# Reshaping a minibinder for a tapeworm fatty acid-binding protein

The target is fatty acid-binding protein homolog 1 from the tapeworm Echinococcus granulosus. Its site pairs a largely hydrophobic helical patch with a nearby loop and strand.

Target sequence: MEAFLGTWKMEKSEGFDKIMERLGVDFVTRKMGNLVKPNLIVTDLGGGKYKMRSESTFKTTECSFKLGEKFKEVTPDSREVASLITVENGVMKHEQDDKTKVTYIERVVEGNELKATVKVDEVVCVRTYSKVA

Starting minibinder, 69 residues: SEEEEEEDEAKEEALKAGLTALMKAFIRYLEANPEISEAEKQRRLRAFRRMSERIVEEFRREARERRRQ

The two are predicted to dock like this:
């Protein structure tokens, strides 16, 4: 988890429209979602608990969790999901189950770059972040 | 064609209606957050309006391009 802590500015997002569409997000919300580039903030809360926060001018969402323990999360598009986060071999694996589809997110940090790979069924999105100096 | 033009106009109106609904929801979000200053609320509202205008303009441009082909 230590490598993931900090504030990450989204630099690039490829394929997010198709992910949102596969998840059933309406057309107008997808148009707005394709234009926003939320920051990702990961914080150590102590006691093995962490917070992950997505911040944009238009919406802030956050969740708190312990590794390996399922928790409830509300996505920016307002779906309530059952989530699980683990870290294995430097890869943060994040699952979101909305009862119809499971979204798999893998995050890897290399230097000052965080790469998030989002998958639903065969649809893939890659988001790249840089650490805020 | 006239059919394509009518379809694009209907989609544009649906887009505008959807953006208006999102704007109303965003206003409620801002009003529910007292730690956001009034000046900051107005800045975020202006940003939301500009983004909405950009979405409509892009839709119109793409529709015109499609009809020319």

The target's helix presents Val28, Lys31, Met32 and Leu35, and its loop presents Thr57 and Phe58. The binder meets them with two helices. Each variant is built from the best design so far, the incumbent, and compared with it. All structures and outcomes here are computed, not measured.

## 1. Positions 52, 54 and 55

Problem: What does mutating serine 52 to glutamine, arginine 54 to valine and isoleucine 55 to aspartate do to binding?

Solution: Predicted binding becomes far weaker, and the starting design stays. The variant has no reliable docking position. Ile55, in the second helix, originally rests against target Lys31, Met32 and Leu35, so a charge here plausibly disrupts hydrophobic packing.

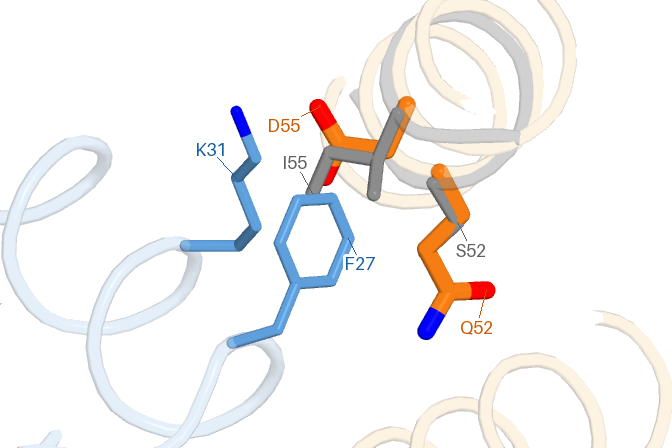
Isoleucine 55 to aspartate and serine 52 to glutamine, binders superimposed, with old side chains gray, new ones orange, and target Phe27 and Lys31 blue. Dashes in these pictures mark polar contacts in a single prediction; the text follows the consensus of the predictions, so the two can differ.

## 2. Positions 14, 44 and 51

Problem: How do alanine 14 to methionine, arginine 44 to leucine and methionine 51 to leucine change affinity?

Solution: They probably lower it sharply, and are dropped. In the incumbent, Arg44 meets target Thr57, while Met51 spans target Met32, Leu35 and Phe58. The variant's placement is too uncertain to show which contact suffers.

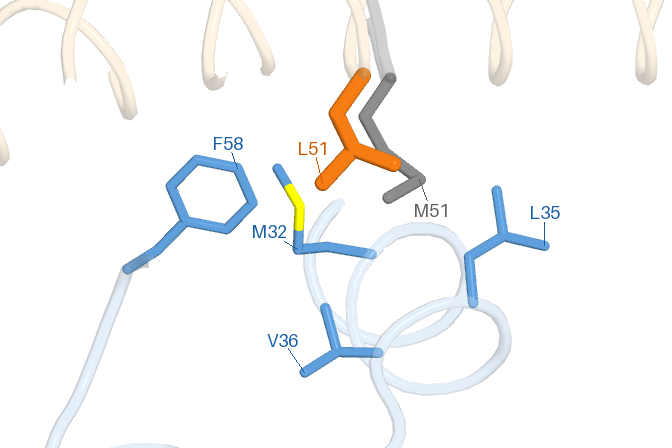
Methionine 51 to leucine, with target Met32, Leu35, Val36 and Phe58.

## 3. Positions 18, 22 and 47

Problem: Is a variant with glycine 18 to leucine, leucine 22 to tryptophan and alanine 47 to isoleucine expected to keep, gain or lose binding?

Solution: It is likely to lose heavily, and is discarded. No convincing complex emerges. Gly18 and Leu22, in the first helix, both lie near target Val28, where larger side chains may not fit.

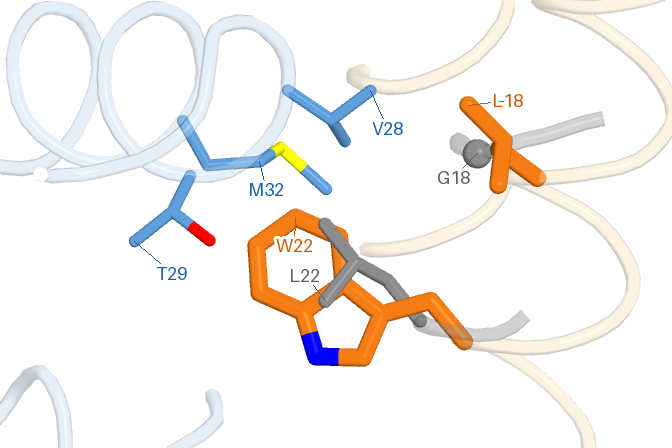
Leucine 22 to tryptophan and glycine 18 to leucine, with target Val28, Thr29 and Met32.

## 4. Positions 26, 49 and 51

Problem: Do phenylalanine 26 to tyrosine, arginine 49 to lysine and methionine 51 to alanine give better affinity than the incumbent's?

Solution: No, predicted affinity is about equal, so the incumbent stays. Tyr26 keeps the contact with target Phe58 and adds a hydrogen bond to its backbone. The short Ala51 no longer reaches target Leu35, and position 49 stays off the interface. Gains and losses may cancel.

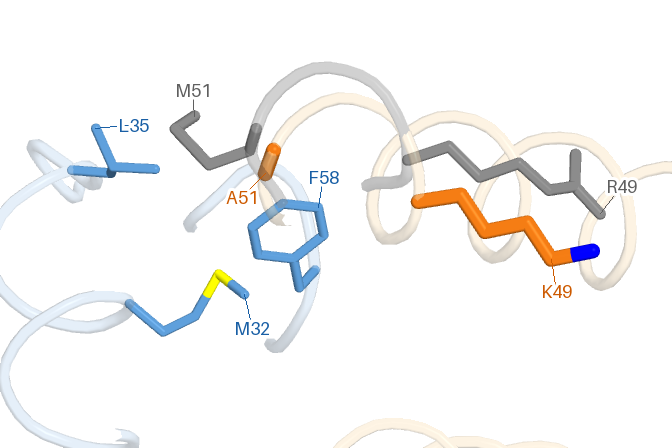
Methionine 51 to alanine and arginine 49 to lysine, with target Met32, Leu35 and Phe58.

## 5. Positions 26, 43 and 51

Problem: Do phenylalanine 26 to histidine, arginine 43 to tyrosine and methionine 51 to asparagine help or harm binding?

Solution: They are predicted to help slightly, and all carry forward. His26 hydrogen-bonds to the backbone of target Thr57 and Phe58, and Tyr43 reaches Thr57. Asn51 keeps target Met32 and Leu35 but releases Phe58, which binder Leu22 now touches. Binder Tyr29 and Arg44 gain hydrogen bonds to target Thr60. Polar partners may suit the backbone along this stretch.

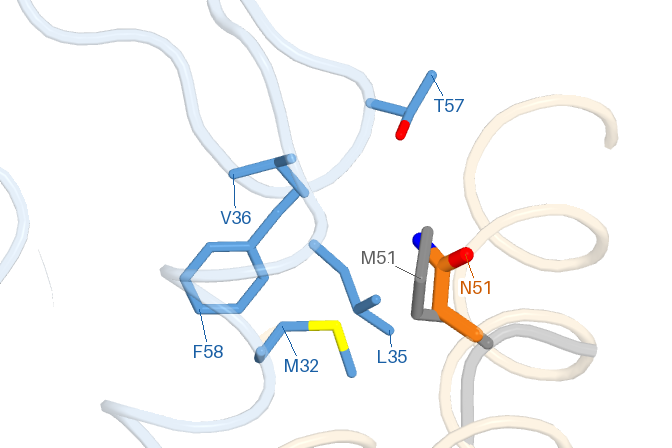
Methionine 51 to asparagine, with target Met32, Leu35, Thr57 and Phe58.

## 6. Positions 40 and 54

Problem: What consequence do glutamate 40 to aspartate and arginine 54 to glutamate have for binding?

Solution: Modelled binding becomes weaker, and neither is kept. Position 40 stays clear of the target, while Glu54 settles against target Leu35, probably a poor partner for a carboxylate. The hydrogen bonds to target Thr60 also disappear.

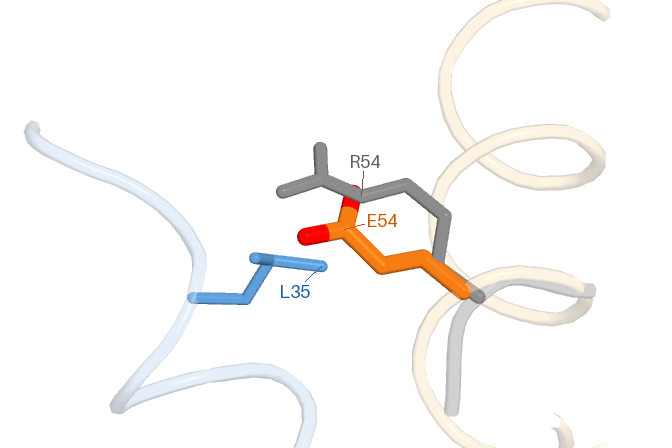
Arginine 54 to glutamate, with target Leu35.

## 7. Positions 26 and 51

Problem: How do histidine 26 to phenylalanine and asparagine 51 to histidine change affinity?

Solution: They probably lower it, so the incumbent holds. Phe26 still touches target Phe58, but its ring cannot make histidine's hydrogen bonds. The larger His51 reaches Phe58 while binder Leu22 loses it, suggesting competition for space.

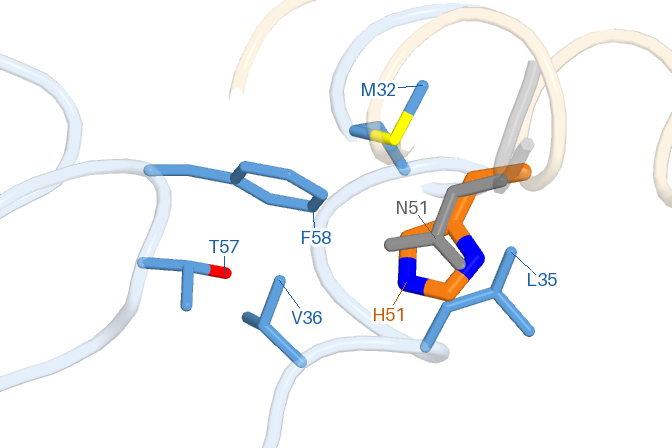
Asparagine 51 to histidine, with target Met32, Leu35, Thr57 and Phe58.

## 8. Positions 22 and 51

Problem: Should we expect leucine 22 to phenylalanine with asparagine 51 to leucine to keep, gain or lose binding?

Solution: A large loss is likely, and both are dropped. Phe22 retains target Met32 and Phe58, but Leu51 trades target Met32 and Leu35 for Phe58. The binder shifts, perhaps to accommodate the added bulk, and its Tyr29 loses the bond to target Thr60.

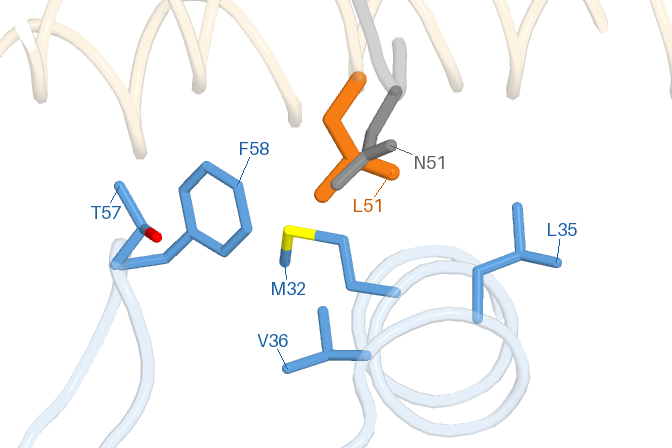
Asparagine 51 to leucine, with target Met32, Leu35, Thr57 and Phe58.

## 9. Positions 14, 47 and 54

Problem: Do alanine 14 to glycine, alanine 47 to isoleucine and arginine 54 to isoleucine improve on the incumbent's affinity?

Solution: Yes, predicted affinity is better, making this the new incumbent. Ile54 nestles against target Leu35, which arginine only grazes, and this hydrophobic pairing plausibly contributes. Ile47 keeps alanine's contact with target Thr57, and position 14 stays off the interface. Binder Tyr29 gains target Lys59, although Tyr43 lets go of target Thr57.

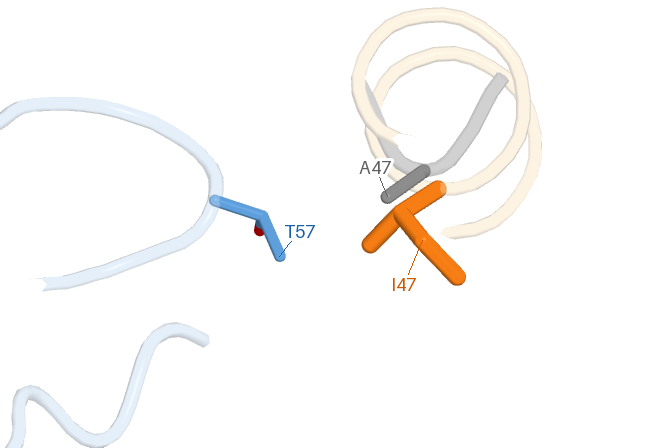
Alanine 47 to isoleucine, with target Thr57.

## 10. Positions 26, 51 and 64

Problem: Is binding helped or harmed by histidine 26 to asparagine, asparagine 51 to arginine and arginine 64 to alanine?

Solution: Predicted binding is badly harmed, and the incumbent remains. The variant cannot be placed with confidence. A long, charged arginine may fit poorly where Asn51 meets target Met32 and Leu35, though replacing His26 could also matter.

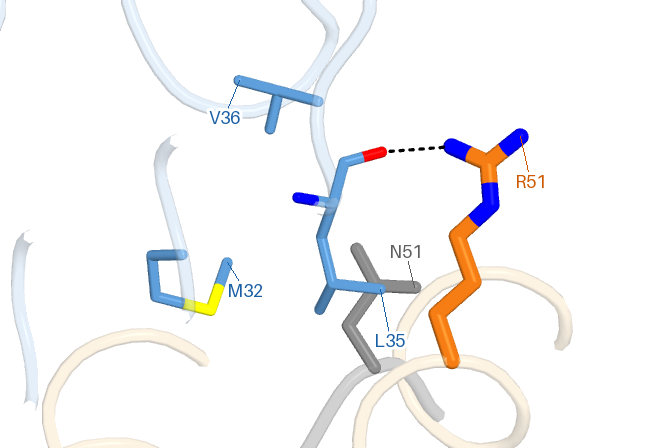
Asparagine 51 to arginine, with target Met32, Leu35 and Val36.

## 11. Positions 11 and 26

Problem: What happens to binding with lysine 11 to alanine and histidine 26 to leucine?

Solution: Computed binding is essentially unchanged, and neither is adopted. Position 11 makes no lasting contact. Leu26 only brushes the target loop, and the backbone hydrogen bonds from binder His26 and Tyr29 vanish. New contacts from Leu15 and Leu22 to target Val28 may compensate.

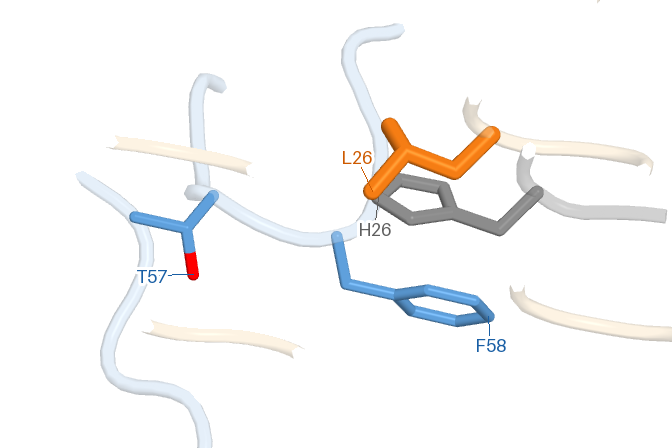
Histidine 26 to leucine, with target Thr57 and Phe58.

## 12. Positions 15, 29 and 55

Problem: How does affinity respond to leucine 15 to tryptophan, tyrosine 29 to valine and isoleucine 55 to serine?

Solution: It probably falls steeply, and the variant is set aside. No dependable binding arrangement appears. Valine cannot reproduce Tyr29's bond to target Thr60, and serine offers the target helix little of Ile55's hydrophobic surface. Either could matter, as could tryptophan's bulk near target Val28.

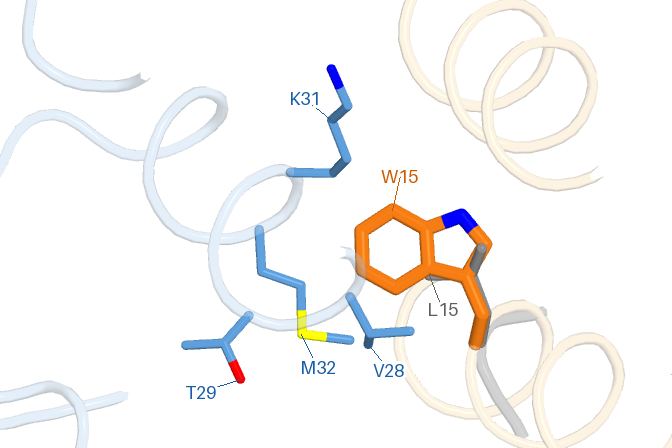
Leucine 15 to tryptophan, binders superimposed, with target Val28, Thr29, Lys31 and Met32.

## 13. Positions 23 and 68

Problem: With methionine 23 to histidine and arginine 68 to alanine, is the binder expected to keep, gain or lose binding?

Solution: It is likely to gain slightly, and both carry forward. Neither position holds a contact with the target before or after, so the interface does not explain the gain.

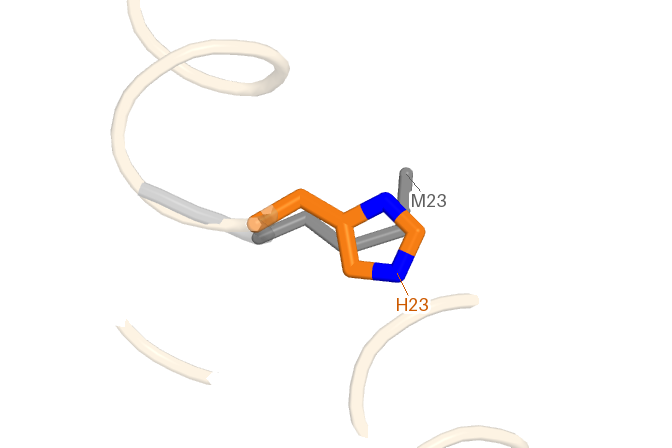
Methionine 23 to histidine, with no target residue close enough to draw.

## 14. Positions 14, 26 and 51

Problem: Do glycine 14 to glutamate, histidine 26 to leucine and asparagine 51 to leucine give better affinity than the incumbent's?

Solution: No, predicted affinity is far poorer, and the incumbent stands. Glu14 skims target Val28, and Leu26 forfeits the hydrogen bond to target Phe58. Leu51 reaches Phe58, while binder Leu22 loses both it and target Met32. Since variant 11 tolerates Leu26, suspicion falls more on Leu51 or Glu14.

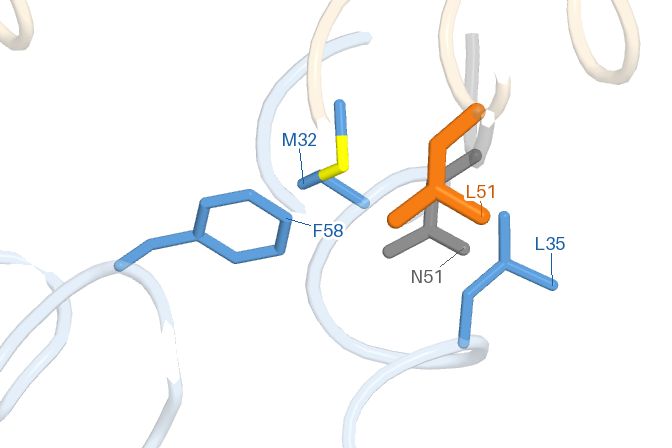
Asparagine 51 to leucine, with target Met32, Leu35 and Phe58.

## What this target wants

The best design is variant 13, which also carries the mutations of variants 5 and 9. It is predicted to bind far better than the start, with moderate confidence in its interface.

Final sequence: SEEEEEEDEAKEEGLKAGLTALHKAHIRYLEANPEISEAEKQYRLRIFRRNSEIIVEEFRREARERRAQ

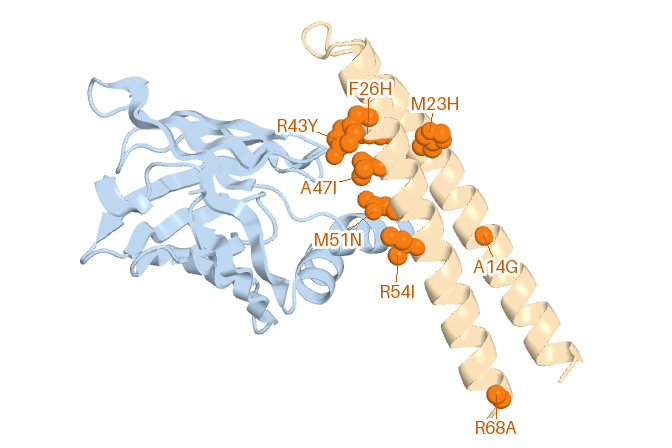
The final complex, with the target pale blue, the binder pale orange and side chains that differ from the start as orange spheres.

The predictions favor hydrophobic binder residues over the target's helix and Phe58: Leu19 on Val28, Leu22 and Phe48 on Met32 and Phe58, Ile54 on Leu35, and Ile55 across Lys31, Met32 and Leu35. Along the loop and strand, binder Arg44 and Ile47 meet target Thr57, while His26 and Tyr29 hydrogen-bond to the target backbone, though other packing may substitute for those bonds.

At binder position 51, the predictions favor compact asparagine, and every variant with leucine, histidine or arginine there fares worse. They also argue against aromatic bulk at 22, an acid at 54 and small polar residues at 55. Because mutations always arrive in groups, each of these preferences remains an inference.